The target is a DUF2262 domain-containing protein from Bacillota.

Target sequence: MSNIKYNEKEEAYELPYKLWDTSQTVRFYVESEEEIMKHLSVIAQKLAKLDGSRQHIAEQIIDDGFYEGSDAEALAKVLELRNVYVDLDDEDIVVCFETGTDDGYMKDFISVELFADMFEIIDWVNS

Starting minibinder sequence: SSFSSSEESSFSSEEELREQLEPAVRFAMALIEEDGDDDDDESREFVYEILMYLMEIIEELLQ

The predicted pose of the binder on its target:
Amino acid sequence: MSNIKYNEKEEAYELPYKLWDTSQTVRFYVESEEEIMKHLSVIAQKLAKLDGSRQHIAEQIIDDGFYEGSDAEALAKVLELRNVYVDLDDEDIVVCFETGTDDGYMKDFISVELFADMFEIIDWVNS
Amino acid sequence: SSFSSSEESSFSSEEELREQLEPAVRFAMALIEEDGDDDDDESREFVYEILMYLMEIIEELLQ
């Protein structure tokens, strides 16, 4: 048996996975476990890119005006990660997540999409 | 043995191997890393399939 479990409420498969030194529950919105296996290499590469991009994401958050501070290294150390999920868009792998911090310089968490090796900040989670 | 120069004959795609293989191994280990899964035949079969997949990646990269 794999560590993958099906979540009936979310209609998604879930996997415990360490990202940014925290245990996350990564969701996969796919039709079957076999879809995860079929795309294993690409999914692994996308999650590794997310895991290694904490500093880059902090820089982008500041550049796009979502954080009132200017120290990207300091922001990167306190950024939190949540609601990580993987979706298939016509055979393309998209990784979506929320990130932010509660230090008074950030209105809320933001939604971010990793597609085609680029991070796109979508908007405030509660906007 | 003092004949240790064979490592240099590994091809220029070492960076490609690391780039593809390391994430794949890490994700594969997350799929099978659990205390209770070693006790049934389906868990062993799943681990074997994951290992075979990893071997295929290695073979492609070493081609």

Nothing here rests on measurement; every structure and every effect on binding is a prediction.

## Mutant 1: position 49

The first change was E to R at position 49, in the binder's second helix, where glutamate had made no lasting contact with the target. With this change made, the binder was predicted to grip about as tightly as the current lead, the starting design, which stayed in place.

R49 formed a salt bridge with target E34 and lay against target M37, while binder E33 gained a backbone hydrogen bond to target M1. Exposed charge pairs compete with water, which may explain the lack of benefit.

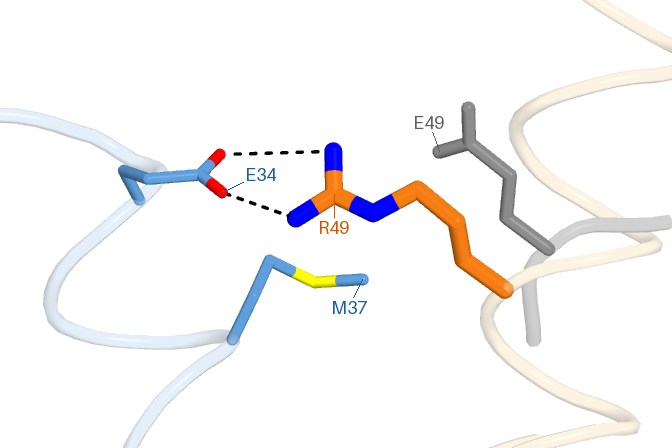
E to R at position 49 near target E34 and M37, with the old side chain gray, the new one orange and target residues blue. Each close-up shows one of several predicted models, with close polar atoms joined by dashes; only those that persist from model to model count as bonds in the text.

## Mutant 2: positions 26 and 31

This mutant combined R to W at position 26 with L to D at position 31, both in the first helix. R26 had touched target Y17, hydrogen-bonded to the K18 backbone and paired with D51. L31 had rested on target I4 and L15, with a backbone hydrogen bond to N3. Predicted binding showed a large loss relative to the current lead.

No reliable bound arrangement emerged. Losing a salt bridge or placing a charge against hydrophobic residues could each have been responsible.

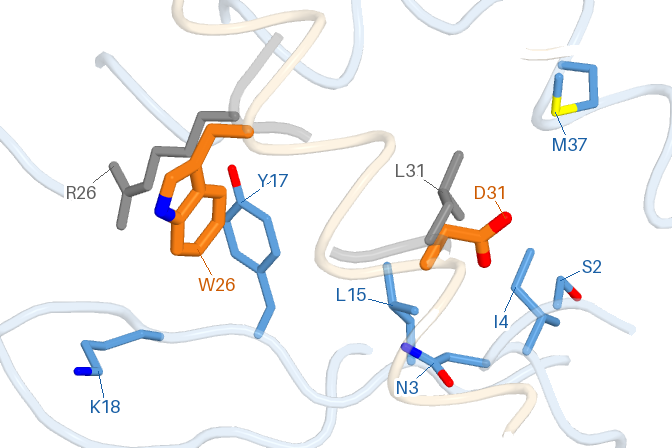
R to W at position 26 and L to D at position 31, overlaid on the earlier pose near target I4, L15, Y17 and K18.

## Mutant 3: position 31

Next came L to R at position 31 alone, replacing the leucine that covered target I4 and L15. This mutant probably bound far less strongly than the current lead.

Its position on the target was uncertain. As a single change, it showed that position 31 mattered in its own right, likely because a charged group is costly to bury on a nonpolar patch.

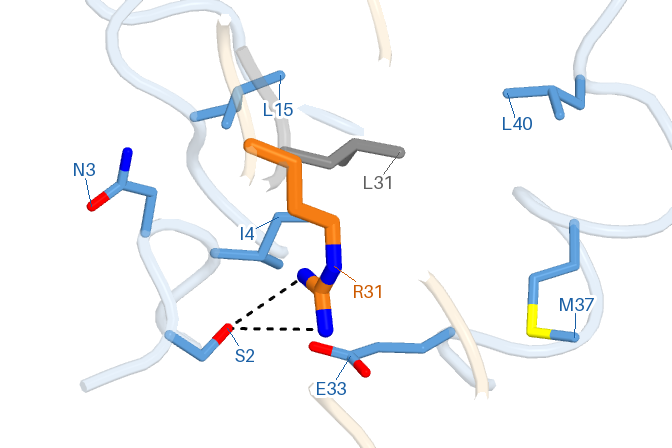
L to R at position 31 near target N3, I4 and L15.

## Mutant 4: positions 30 and 46

The changes were A to G at position 30 and F to R at position 46. A30 had touched target Y17 and hydrogen-bonded through its backbone to N3; F46, in the second helix, had lain against target S2 and M37. In predicted binding, the mutant was impaired, and it was set aside.

It could not be placed with confidence. Glycine tends to loosen helices, and arginine replaces an aromatic surface with a charge, so either may have contributed.

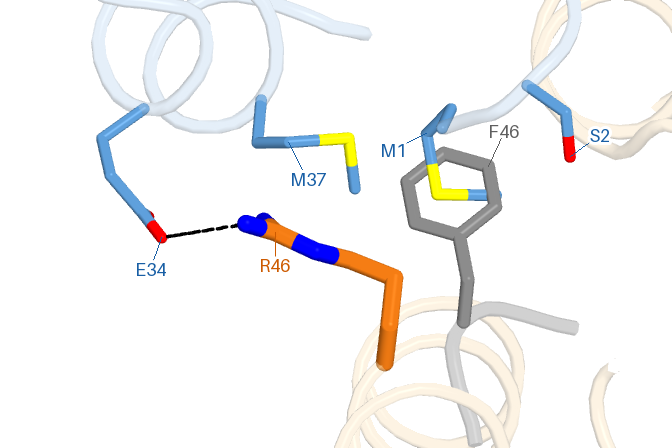
F to R at position 46 near target M1, S2, E34 and M37.

## Mutant 5: position 53

Y to L at position 53 replaced a second-helix tyrosine that had touched target L40 and hydrogen-bonded to the S41 backbone. Once it was made, the binder was expected to grip more tightly than the current lead, and the mutant took over that role.

L53 settled against target M37 instead. The tyrosine's hydrogen bond was apparently dispensable, and a side chain without the bulky ring may have fitted more easily.

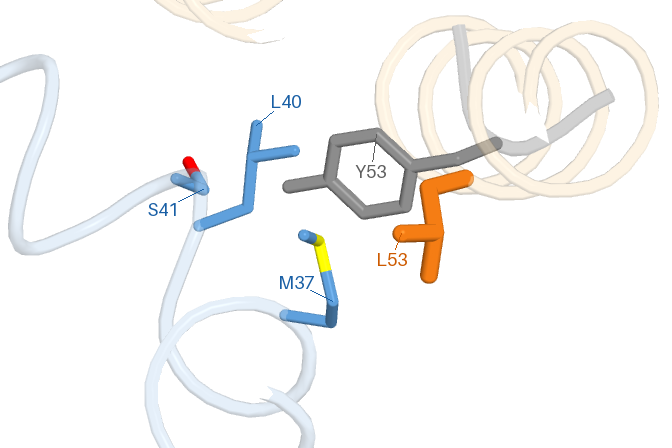
Y to L at position 53 near target M37, L40 and S41.

## Mutant 6: positions 27, 31, 33 and 46

This mutant carried F to W at position 27, L to I at position 31, E to R at position 33 and F to D at position 46. F27 had sat in a hydrophobic pocket of target L15, Y17, F28, I36, L40, I43, A44 and L47. L31 had contacted target N3, I4, L15 and M37, binder E33 had touched target M1 and N3, and F46 had met target S2 and M37. The computed result was a large loss of binding against the current lead.

No dependable pose was found. Tryptophan may have overfilled the pocket, but the other changes could equally have been to blame.

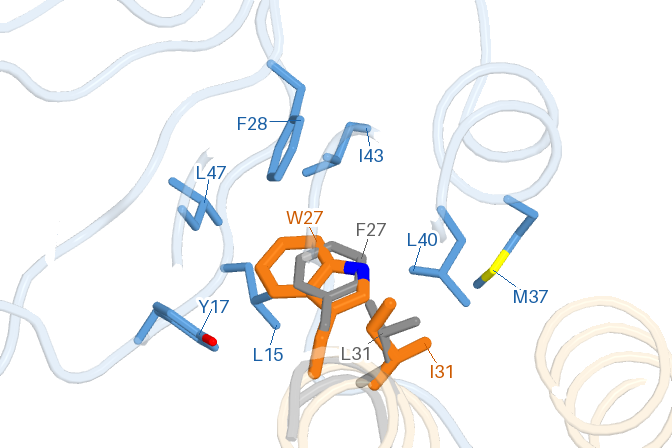
F to W at position 27 and L to I at position 31 near target L15, Y17, F28, L40 and L47.

## Mutant 7: positions 23 and 27

P to A at position 23 was paired with F to H at position 27. P23 had rested on target A44 and A48, beside the pocket holding F27. The mutant probably bound much less strongly than the current lead.

How it would dock was unclear. Histidine keeps a ring but brings polar nitrogens into a greasy pocket, a plausible cost that could not be separated from losing the proline.

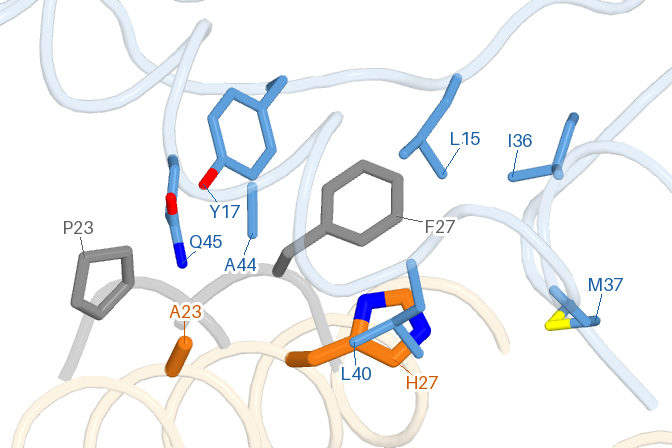
P to A at position 23 and F to H at position 27, overlaid on the earlier pose near target L15, Y17, L40 and A44.

## Mutant 8: positions 24, 27, 33 and 42

F to H at position 27 returned, with A to V at position 24, E to L at position 33 and E to L at position 42. F27 had filled the pocket, A24 had grazed target L40 and A44, and both glutamates had touched target M1, with binder E33 also reaching N3. Predicted binding was severely impaired.

Again no trustworthy pose appeared. The histidine shared with the previous mutant was a likely culprit, though it was never tested alone.

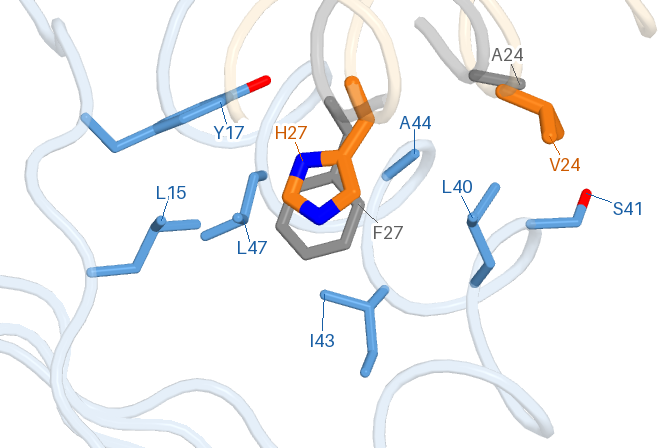
A to V at position 24 and F to H at position 27, overlaid on the earlier pose near target Y17, L40, A44 and L47.

## Mutant 9: positions 24 and 42

Here the changes were A to S at position 24, which had brushed target L40 and A44, and E to S at position 42, which had touched target M1. With both made, the binder was predicted to hold on more tightly, and it became the current lead.

S24 lightly met target L40, S41 and A44, S42 had no persistent contact, and binder P23 gained contact with target Q45. The first helix may have settled differently, but the contacts did not clearly explain the gain.

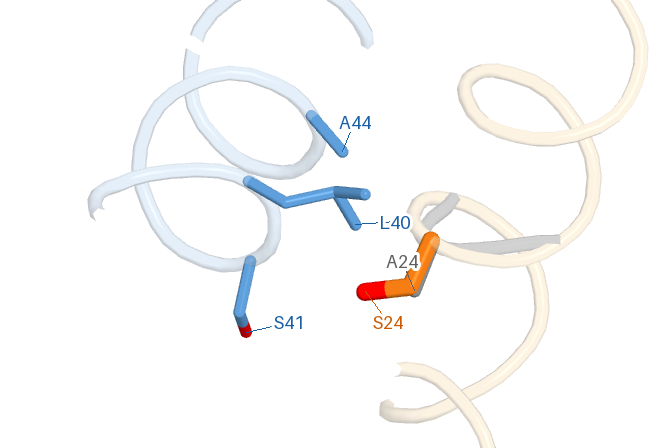
A to S at position 24 near target L40, S41 and A44.

## Mutant 10: position 35

D to A at position 35 replaced a first-helix aspartate with no regular target contact. Modelled binding showed a gain over the current lead, and the change was kept.

A35 only skimmed target N3, but its neighbours rearranged. Binder E34 now lay against target I4, L15 and P16, while A30 and L31 lost their hydrogen bonds to N3, and L31 left target M37. The benefit was probably indirect: alanine favours helices and may have let this end seat better.

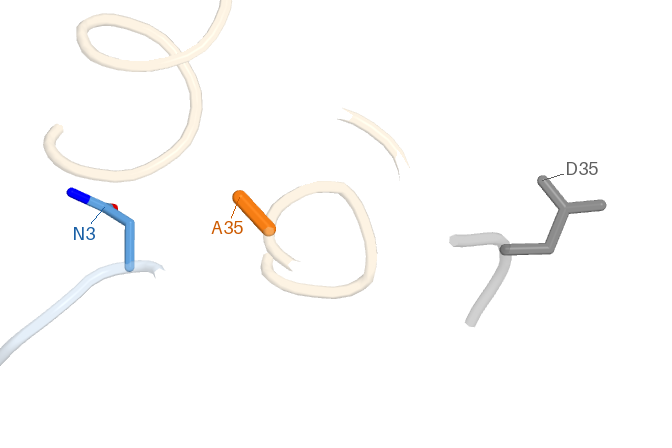
D to A at position 35 near target N3, with the old binder overlaid on the new pose.

## Mutant 11: positions 27 and 31

This mutant joined F to N at position 27 with L to M at position 31. F27 had occupied the pocket and hydrogen-bonded through its backbone to target Y17; L31 had touched target I4, L15 and I36. The mutant probably bound far more weakly than the current lead.

It had no well-defined placement. Methionine stays hydrophobic, so the small, polar asparagine was the likelier cause, though neither change was isolated.

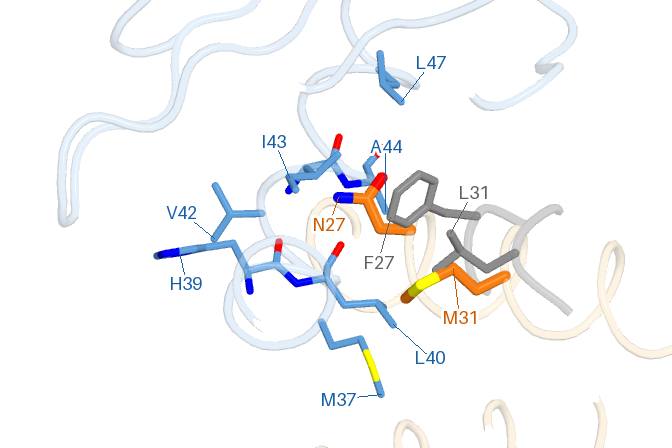
F to N at position 27 and L to M at position 31, overlaid on the earlier pose near target M37, L40, I43 and L47.

## Mutant 12: position 26

R to K at position 26 altered the residue that lay on target Y17 and formed a salt bridge with D51. Predicted binding was essentially unchanged, and the current lead kept its arginine.

K26 preserved both interactions and hydrogen-bonded to the target K18 backbone. A long side chain with a positive tip seemed sufficient.

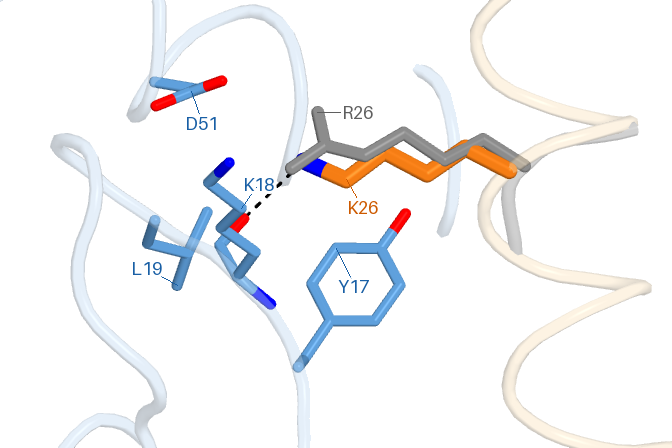
R to K at position 26 near target Y17, K18 and D51.

## Mutant 13: positions 5, 20, 38 and 53

The changes were S to L at position 5, Q to I at position 20, D to K at position 38 and L to R at position 53. Binder S5 and the loop residue D38 had lacked stable contacts, Q20 had hydrogen-bonded to target S41, and L53 had touched target M37. Once all were made, the binder was expected to grip more tightly, and this became the current lead.

I20 rested on target Q45, binder K38 and R53 hydrogen-bonded to the backbones of target S2 and M37 respectively, and L5 stayed clear. Added positive charge may have suited this acidic target, but no single change could be credited.

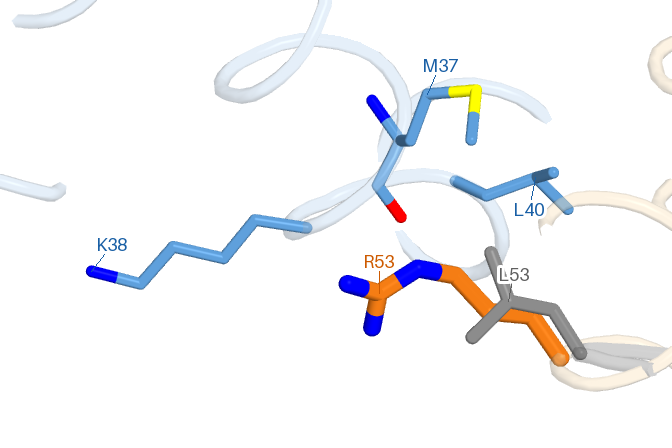
L to R at position 53 near target M37, K38 and L40.

## Mutant 14: positions 31 and 34

L to D at position 31 came with E to Q at position 34. Both old residues had touched target I4 and L15, with L31 also reaching I36 and binder E34 reaching P16. The prediction was a large loss of binding relative to the current lead.

No convincing complex was modelled. As before, a charge at position 31 likely clashed with the nonpolar surface; the glutamine's effect remained unknown.

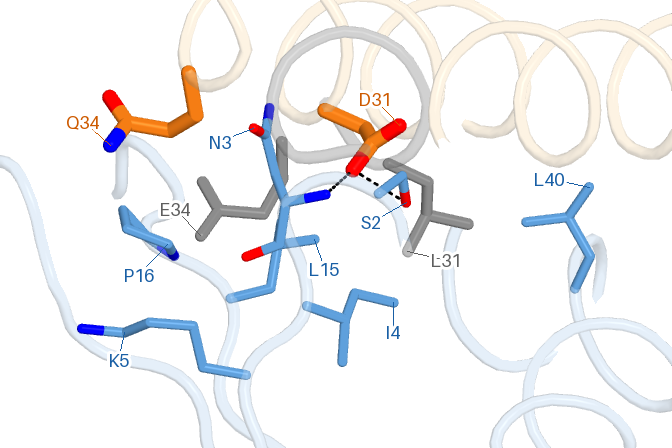
L to D at position 31 and E to Q at position 34 near target I4, L15 and P16.

## Mutant 15: positions 43 and 49

S to A at position 43 accompanied E to R at position 49. The S43 backbone had hydrogen-bonded to target N3, and E49 by now touched target M37. The mutant probably bound about as strongly as the current lead, which was retained.

A43 kept the backbone bond, which needs no particular side chain. R49 touched target M37 and again paired with target E34 without evident benefit.

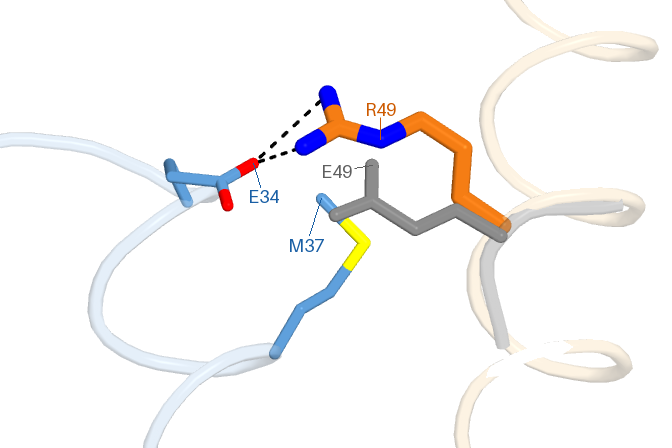
E to R at position 49 near target E34 and M37.

## Mutant 16: positions 24 and 50

This mutant had S to R at position 24 and I to R at position 50. S24 had lightly touched target L40, S41 and A44, and I50 had lain against target M37. Predicted binding was greatly impaired, and neither change was kept.

R24 hydrogen-bonded to target S41 and touched A44, and R50 still met M37. However, binder I20 lost target Q45, P23 lost A44, and S42 lost a hydrogen bond to N3. One or both arginines may have wedged the surfaces apart.

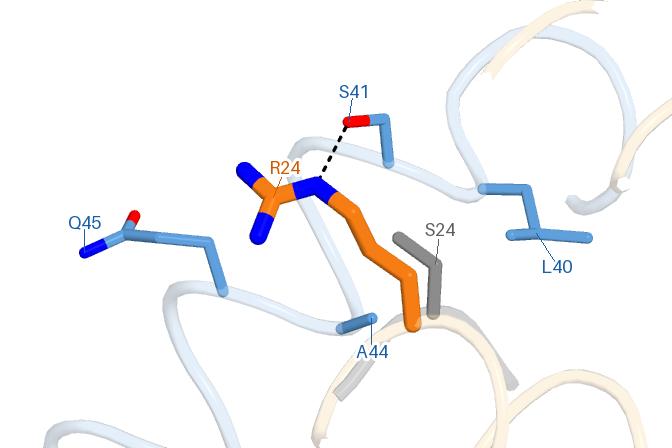
S to R at position 24 near target L40, S41, A44 and Q45.

## What the target wants

The best design was mutant 13, with a confidently modelled interface and far better predicted binding than the start. It carried L5, I20, S24, A35, K38, S42 and R53 as its changes.

Final sequence: SSFSLSEESSFSSEEELREILEPSVRFAMALIEEAGDKDDDSSREFVYEILMRLMEIIEELLQ

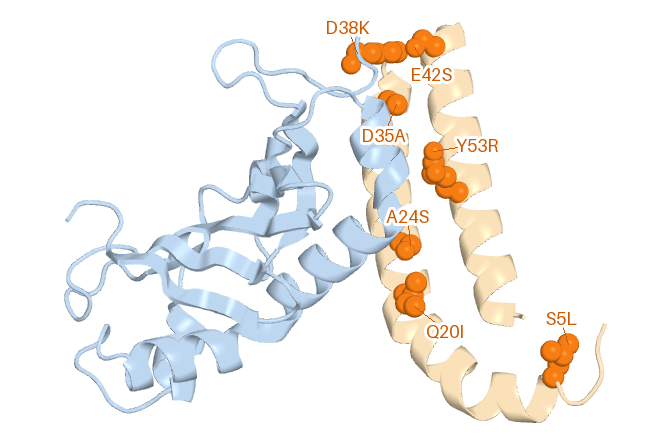
The final complex, with the target pale blue, the binder pale orange and side chains that differ from the start as orange spheres.

The predictions favoured a hydrophobic anchor on the first helix: F27 in the pocket around target Y17, F28, L40 and L47, and L31 on target I4, L15 and I36. Every mutant altering either fared far worse, although only arginine at position 31 was tested alone. Around this anchor, they favoured P23 against target A44 and A48, arginine or lysine at position 26 facing target D51, small residues at positions 24 and 30, and alanine over aspartate at position 35.

On the second helix, they favoured keeping nonpolar F46 and I50 against target M37, though both were changed only in combination. Position 53 suited leucine better than tyrosine and also accommodated arginine, while a salt bridge from position 49 added nothing clear. The things to avoid, by these predictions, were charge at position 31 and probably also polar residues at position 27, charge at positions 46 and 50, and bulk at position 24.